User: The target is the PINc domain of the endoribonuclease Nob1 from Pyrococcus abyssi.

Its sequence is: LKLVLDSSVFIQGLDIEGYTTPKVVDEVKDRESRILLESLISSGKVKVVEPSKEALRAVKNAALKTGEIEELSEADLEVLALAYELKAEVFSDDYNVQN

The starting 68-residue minibinder is: QPFIPVENLSSGIVKYVVFKYMRKLRRGEPVDERRLRRFIRRGERRYRNNPELYRYIQELKRVYRAAQ

This is the structural model for those sequences.
């Protein structure tokens, strides 16, 4: 099972193996989060992959159909598209921390 | 765990948006409350016959009310 990681994973300092996207990498600005992210990429634990244009189109079309396009940032679209393309799941930590 | 499958993109997108709002609410981060209420109302209309997605919408609504 493959995982795609959004920026919340790195901002919270979680050490998780998976994929992420260029826009997620761009969003991680905090010094400690950046050090963690760069270490995970360097070790190969996190792989940065740009989703295909086809996958991005599929996500955008689905978001338009549901009316949710305005709720999604460019990084969100990349995360969802990459997960779709790789047949992976998105890891989102914040829901579990609150429950 | 908090894994969101995206085999059904529409379903995955809705769940992902719910998780984003939940994170902001639990952390006390600012949210556009007009947009959030609209998202909740739309979800209640659209997913009334989809128990899984309806539960996600209802949980978000519960958390929003508790944060007020």
């Amino acid at each position: 099972l493959k995982l795609v990681l959004d920026s919340s994973v790195f901002i919270q300092g979680l050490d998780i193996e998976g994929y992420t996207t260029p826009k997620v990498v761009d969003e991680v600005k905090d010094r400690e989060s950046r050090i963690l992210l760069e270490s995970l990429i360097s070790s190969g634990k996190v792989k940065v992959v740009e989703p295909s244009k086809e996958a991005l189109r599929a996500v955008k079309n689905a978001a338009l159909k549901t009316g949710e396009i305005e709720e999604l940032s460019e990084a969100d679209l990349e995360v969802l598209a990459l997960a779709y393309e790789l047949k992976a799941e998105v890891f989102s930590d914040d829901y579990n921390v609150q429950n | 765990q908090p894994f969101i499958p995206v085999e059904n993109l529409s379903s995955g997108i809705v769940k992902y948006v719910v998780f984003k709002y939940m994170r902001k609410l639990r952390r006390g981060e600012p949210v556009d409350e007009r947009r959030l209420r609209r998202f909740i109302r739309r979800g209640e209309r659209r997913y009334r016959n989809n128990p899984e997605l309806y539960r996600y919408i209802q949980e978000l609504k519960r958390v929003y009310r508790a944060a007020q």

Where does it sit?

Reply: All structures and outcomes here are computed predictions, not measurements. The binder's N-terminal strand pairs with the target's strand at V90 and S92. Its first helix lies across nonpolar target residues, including A62 and L80, and acidic ones, including D76. Its second helix meets the target around E68 and E71.

User: Binder F3 touches target L3, E89 and F91, and binder F19 touches target S92, while third-helix L60 and K61 make no steady contact. Is F3L/F19A/L60A/K61R deleterious to binding?

Reply: No, it is predicted to be slightly advantageous, and becomes the working design. Leucine keeps the same strand contacts, alanine 19 only grazes target S92 and Y95, and positions 60 and 61 remain uninvolved. Neither aromatic ring seems necessary, though no single mutation can take the credit.

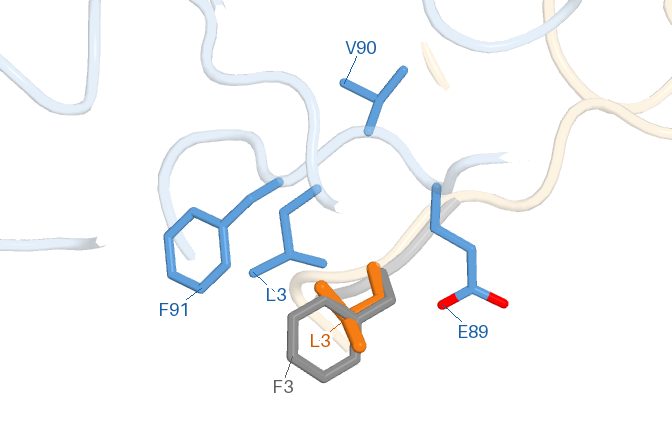
F3L, with the old side chain in gray, the new in orange, and target L3, E89, V90 and F91 in blue. These views use one predicted model apiece and draw its polar contacts as dashes; the text counts only contacts that most of the models share.

User: Binder E7 grazes target Y84, while F39 and R46 in the second helix rest on target E68 and T66. Claim: E7L/F39K/R46W and the working design bind about equally. True or false?

Reply: False; the variant is predicted to bind far worse. Leucine reaches target K87, lysine forms salt bridges with target E68 and E71, and tryptophan hardly meets target T66. The new charge pairs may not repay the lost packing.

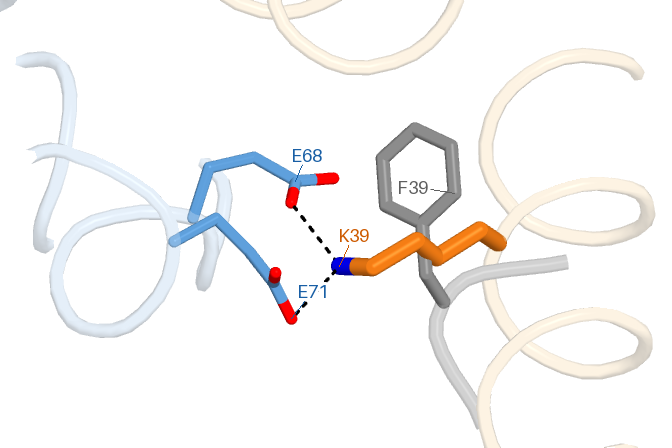
F39K beside target E68 and E71.

User: Binder P5, just past the strand, touches target E89, and binder R46 touches target T66. What's the likely effect of P5R/R46K?

Reply: No real change in binding is expected. Arginine pairs with target E89, and lysine hydrogen-bonds to the target's T66 backbone. Competition from water may make these polar contacts worth little.

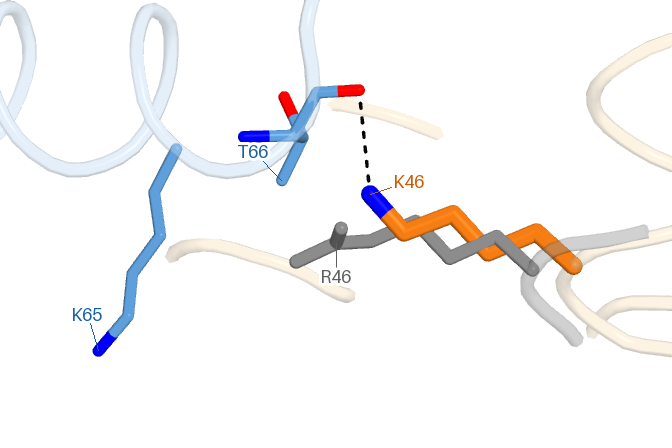
R46K beside target K65 and T66.

User: Binder Y16, in the first helix, hydrogen-bonds to target D6 and D76 and lies against target L80 and V90. Binder L3 touches the target strand, F39 touches target E68, and Y56 has no steady partner. Is the effect of L3Y/Y16W/F39H/Y56M on affinity positive, negative, or null?

Reply: Negative, as modelled. Tyrosine 3 adds target L1, histidine hydrogen-bonds to target E68, and methionine reaches target Y95 and Q98. Tryptophan keeps the packing but loses the hydrogen bond to target D6, one plausible cost among these changes.

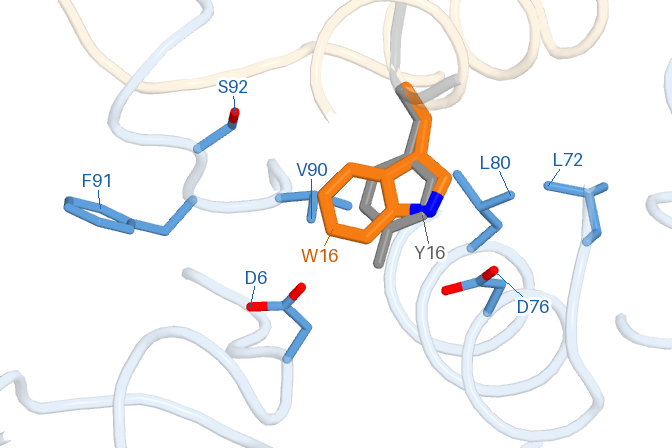
Y16W among target D6, D76, L80 and V90.

User: In the first helix, V14 skims target E68 and M22 touches target Y95. Does V14I/M22I make the binder stick better?

Reply: Yes, predicted binding improves slightly, and both mutations carry forward. Binder I14 now rests against target E68, I22 keeps target Y95, and binder Y16 gains target L72. The extra carbon at position 14 may give a snugger fit.

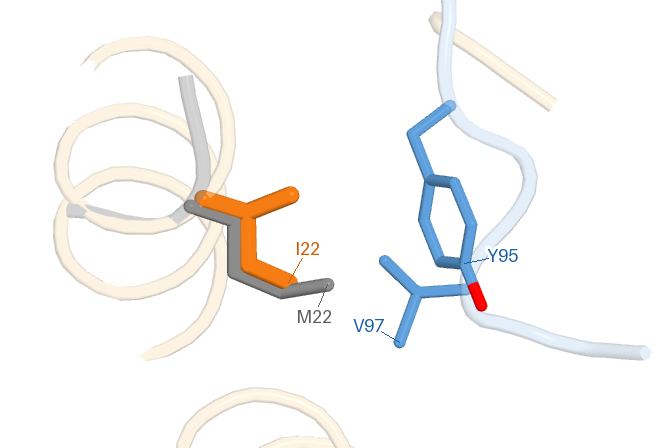
M22I beside target Y95 and V97.

User: Binder L3 and P5 touch the target strand, R35 bonds with target E70 and E71, and F39 touches target E68. Would L3Y/P5K/R35K/F39Y outcompete the working design?

Reply: Plausibly not; they look evenly matched in the predictions. Tyrosine 3 adds target L1, lysine 5 keeps target E89, and tyrosine 39 hydrogen-bonds to target E68. Lysine 35 lacks the salt bridge to target E71, so gains and losses may cancel.

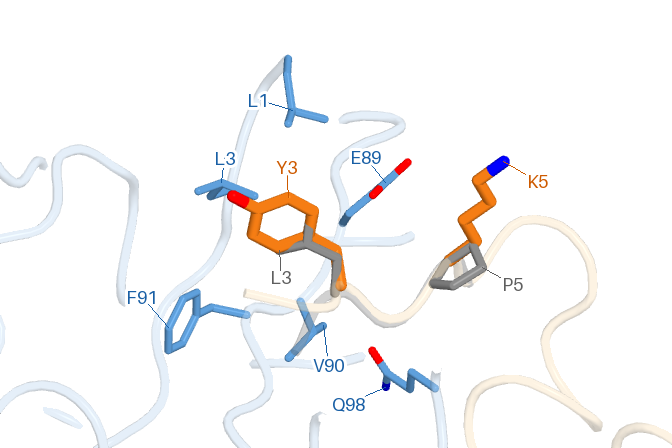
L3Y/P5K beside target L1, L3, E89 and F91.

User: Binder I4 pairs with target V90 through the backbone, and R23, in the first helix, touches target S8. Is I4Y/R23T deleterious?

Reply: Yes, the predicted loss is large. Tyrosine keeps the pairing and touches target S92, and threonine hydrogen-bonds to target D93. However, binder P5 and V6 lose target E89 and A83, suggesting that the bulky ring unsettles the neighboring loop, although losing arginine could also matter.

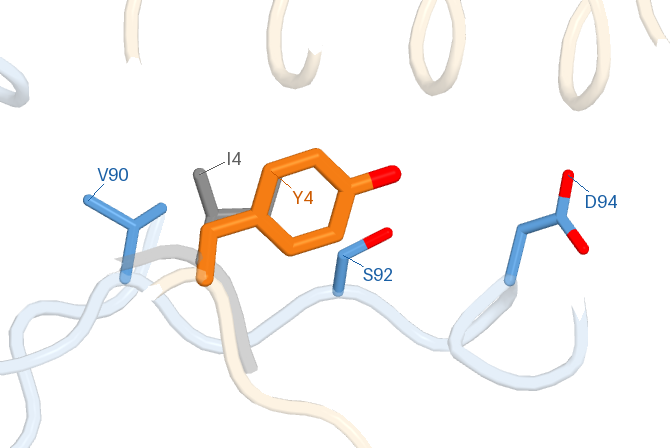
I4Y beside target V90, S92 and D94.

User: Binder A19 grazes target S92, and third-helix E59 touches target Y95. Claim: A19G/E59R binds about as well as the working design. True or false?

Reply: True, according to the predictions. Glycine skims target D94, and arginine hydrogen-bonds to the target backbone at Y95, N96 and N99. Binder I22 loses target Y95, perhaps offsetting those bonds.

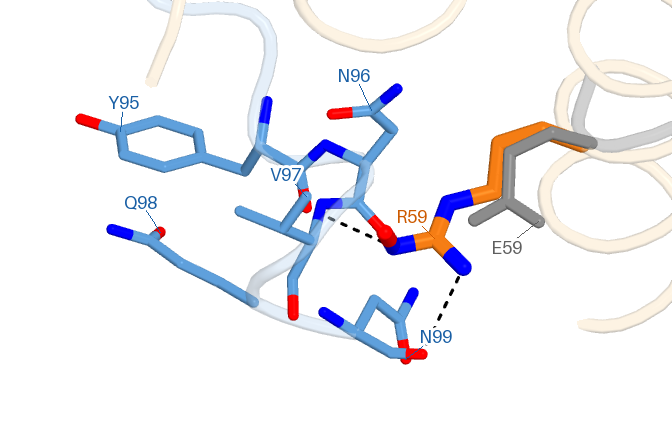
E59R beside target Y95, N96 and N99.

User: Binder P2 pairs with target S92 and touches target F91. In the first helix, L9 contacts target A58, V59, A62 and Y84, and V17 contacts target E71. What's the likely effect of P2N/L9P/V17I?

Reply: Likely no real change in modelled binding. Asparagine adds hydrogen bonds to the target backbone, proline retains only target Y84, and isoleucine adds target E68 and L72. Those additions may compensate for the missing leucine.

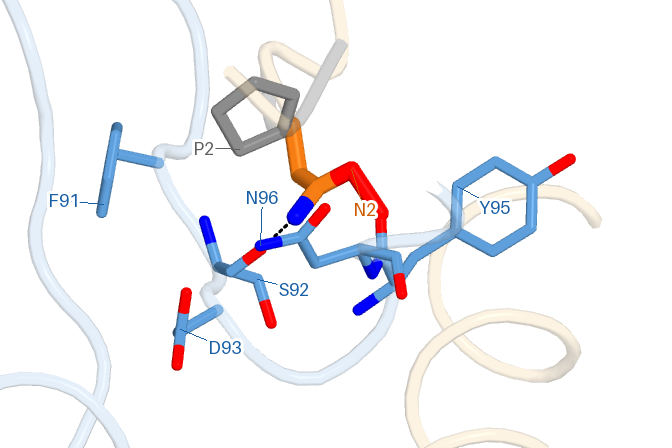
P2N beside target F91, S92, Y95 and N96.

User: Binder L9 and V17 still have their earlier contacts, and R27 hydrogen-bonds to target Q12 and pairs with target D94. Is the effect of L9Y/V17R/R27L on affinity positive, negative, or null?

Reply: Strongly negative in the prediction, and the binder shifts position. Tyrosine keeps leucine's partners and arginine pairs with target E68 and E71, but position 27 loses its polar bonds and the strand loses its backbone bond to target S92. Larger side chains under the helix may displace it.

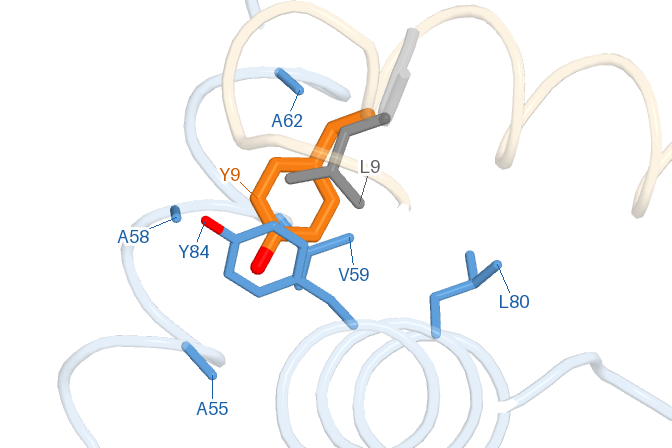
L9Y among target A58, V59, A62 and Y84.

User: Binder P2 meets target F91 and S92, P5 touches target E89, and third-helix V63 has no steady contact. Does P2N/P5S/V63A make the binder stick better?

Reply: Yes, computed binding improves slightly, making this the working design. Asparagine keeps the strand pairing and hydrogen-bonds to the target's D94 backbone, serine only brushes target E89, and alanine stays uninvolved. The added bond may help, but P2N also appears in a neutral variant, so the cause is uncertain.

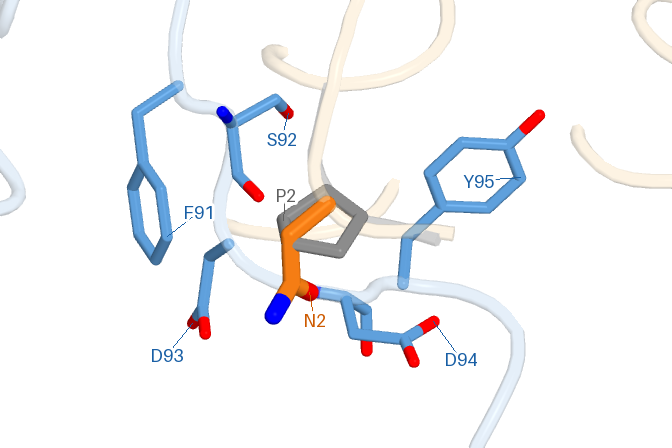
P2N beside target S92, D93 and D94.

User: Binder L3 touches target L3, E89 and F91, while binder R35 bonds to the target's E70 backbone and E71 side chain. Would L3Y/R35M outcompete the working design?

Reply: Plausibly not; their predicted binding is similar. Tyrosine keeps the same partners, and methionine merely leans on target E70, suggesting that arginine's polar bonds here are dispensable.

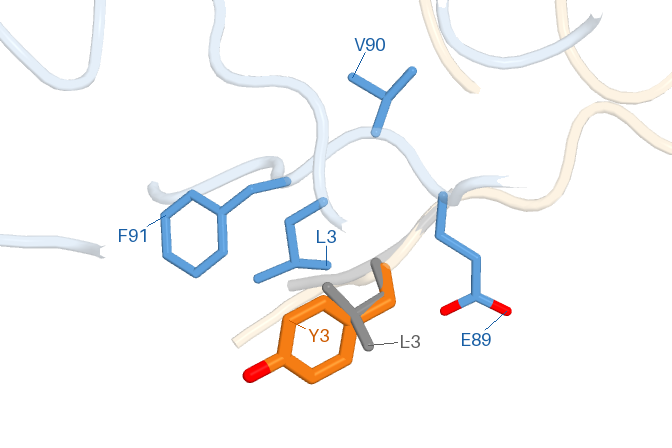
L3Y beside target L3, E89 and F91.

User: Binder I14 rests on target E68, and third-helix Y56 has no steady partner. Is I14K/Y56L deleterious?

Reply: Yes, it is predicted to be severely deleterious. Lysine pairs with target E68 and leucine grazes target Y95, but binder R35 and R42 lose bonds to target E70, E71 and G67. The new charge may disturb these arginines, or the tyrosine may support the binder's fold.

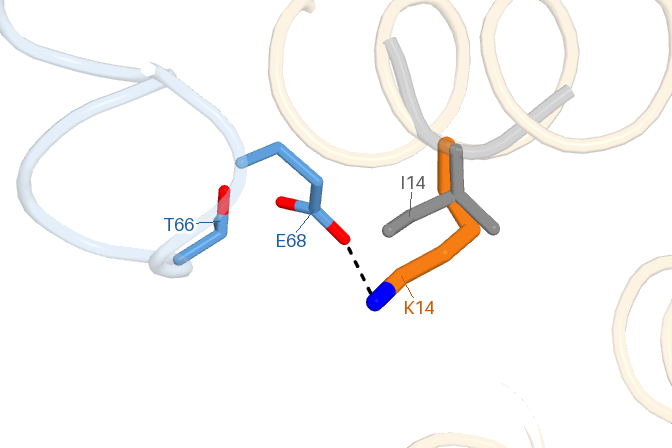
I14K beside target T66 and E68.

User: Binder Y16 hydrogen-bonds to target D6 and D76, while binder R23 pairs with target D6 and touches target S8. Claim: Y16I/R23K and the working design bind about equally. True or false?

Reply: False; the variant is expected to bind slightly worse. Isoleucine keeps target L80 and V90 but cannot make tyrosine's hydrogen bonds, and lysine touches target D94 instead. Losing the bonds to the aspartates probably contributes.

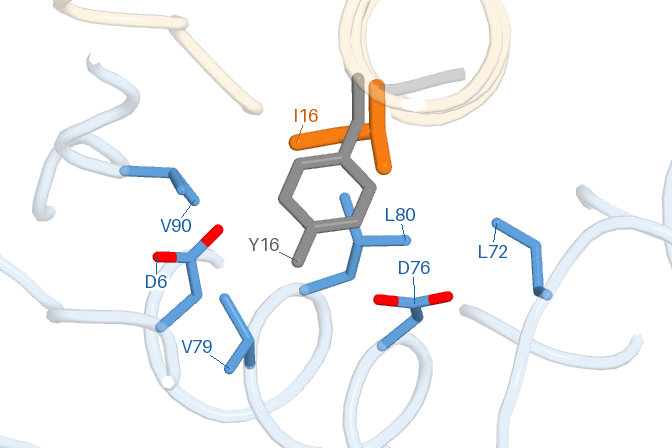
Y16I among target D6, D76, L80 and V90.

User: Binder I4 pairs with target V90. In the first helix, G12 grazes target L80, R26 skims target D94 to N96, and R27 brushes target I11 and Q12. What's the likely effect of I4Y/G12F/R26E/R27Q?

Reply: A large predicted loss. The binder shifts, losing its backbone bonds to target V90 and S92. Tyrosine moves to target Y84, phenylalanine lodges around target L80 and A83, glutamate sits near the like-charged target D94, and glutamine bonds to target D93. Crowding and repulsion are both plausible causes.

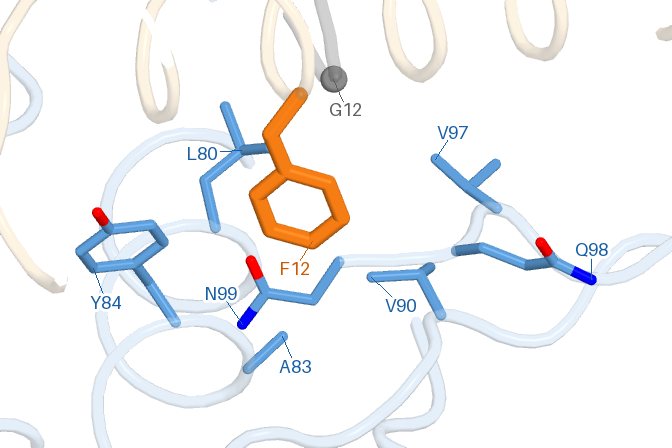
G12F among target L80, A83, Y84 and V97.

User: Binder L9 covers the patch around target A62 and Y84, V17 touches target E71, and second-helix R42 bonds to target G67 and E68. Is the effect of L9P/V17I/R42K on affinity positive, negative, or null?

Reply: Null, as modelled. Lysine preserves arginine's bonds. Proline again retains only target Y84 while isoleucine adds target E68 and L72, possibly an even trade in packing.

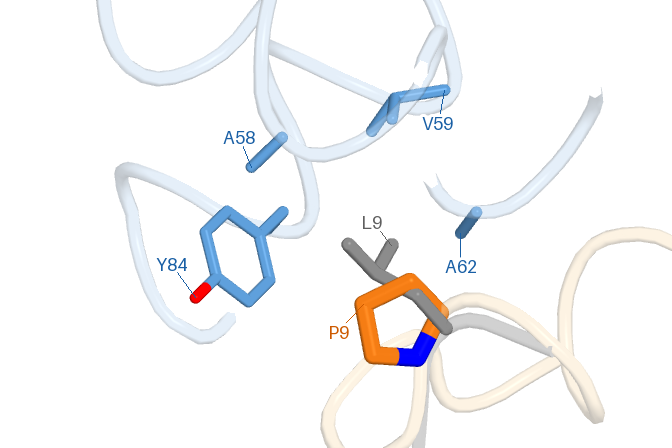
L9P beside target A58, V59, A62 and Y84.

User: Binder V18, in the first helix, touches target Y95, and R42 bonds to the target's G67 backbone and E68 side chain. Does V18A/R42K make the binder stick better?

Reply: Yes, slightly in the prediction, and both mutations are kept. Alanine makes no steady contact and lysine retains both bonds, while binder I14 gains target T66 and V17 gains target L72. Trimming position 18 may let the helix settle, though that mutation is not tested alone.

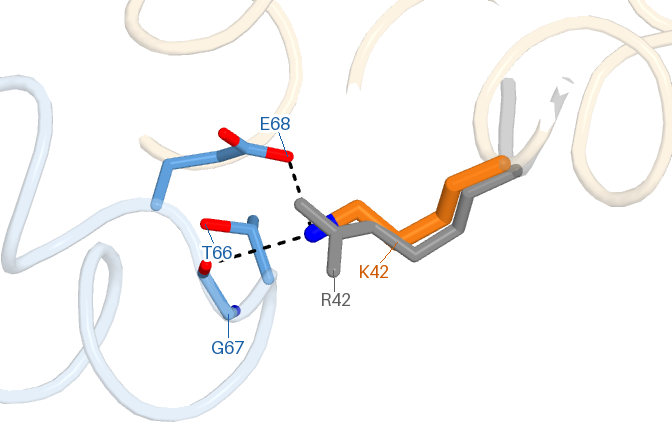
R42K beside target T66, G67 and E68.

User: Binder N2 pairs with target S92 and touches target Y95, while first-helix S10 skims target A62 and T66. Would N2Y/S10I outcompete the working design?

Reply: Plausibly not; they are modelled as evenly matched. Tyrosine keeps the pairing and target Y95, and isoleucine rests on target T66. Binder I13 and I14 lose target E68, which may cancel any benefit.

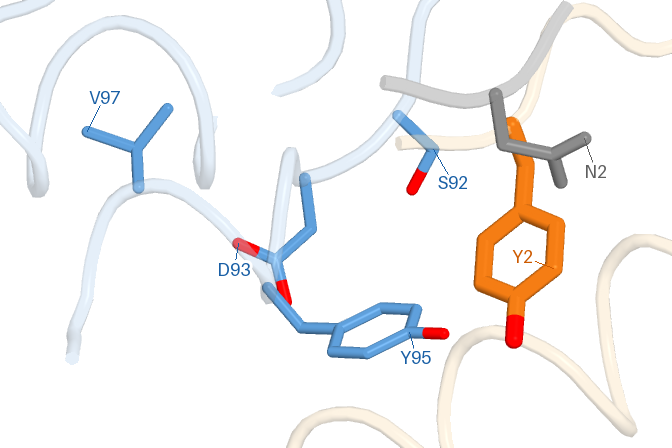
N2Y beside target S92, D93, Y95 and V97.

User: Which design is best overall?

Reply: The one combining P2N/F3L/P5S/V14I/V18A/F19A/M22I/R42K/L60A/K61R/V63A. Its slight gains add up to far better predicted binding than the start, with a confidently modelled interface.

Its sequence is: QNLISVENLSSGIIKYVAAKYIRKLRRGEPVDERRLRRFIRKGERRYRNNPELYRYIQEARRAYRAAQ

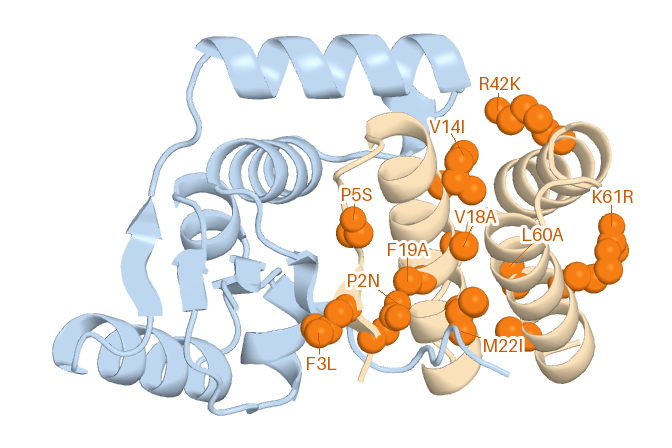
The final complex, with the target in pale blue, the binder in pale orange and side chains that differ from the start as orange spheres.

User: What does this target want from a binder?

Reply: The predictions favor a strand whose positions 2 and 4 pair with target S92 and V90. Position 2 accepts varied side chains, position 3 takes leucine or an aromatic ring, and position 4 fares best as isoleucine.

Binder V6, L9, I13, I14 and V17 supply aliphatic packing, although proline at 9 is tolerated alongside isoleucine at 17. Alanine suffices at 18 and 19. Tyrosine suits position 16, with its ring against target L80 and V90 and its hydroxyl bonding to target D6 and D76. Basic binder residues K20, R23, R27 and K42 complement the acidic surface, and phenylalanine or tyrosine at 39 covers target E68.

The predictions disfavor bulky rings at binder positions 4 and 12, positive charges at 14, 17 and 39, and replacing binder Y16, R23, R27 or Y56. Each warning is an inference from combined mutations. Still, several variants gain salt bridges while losing much predicted binding, so preserving strand pairing and helix packing appears to matter more than adding charge pairs.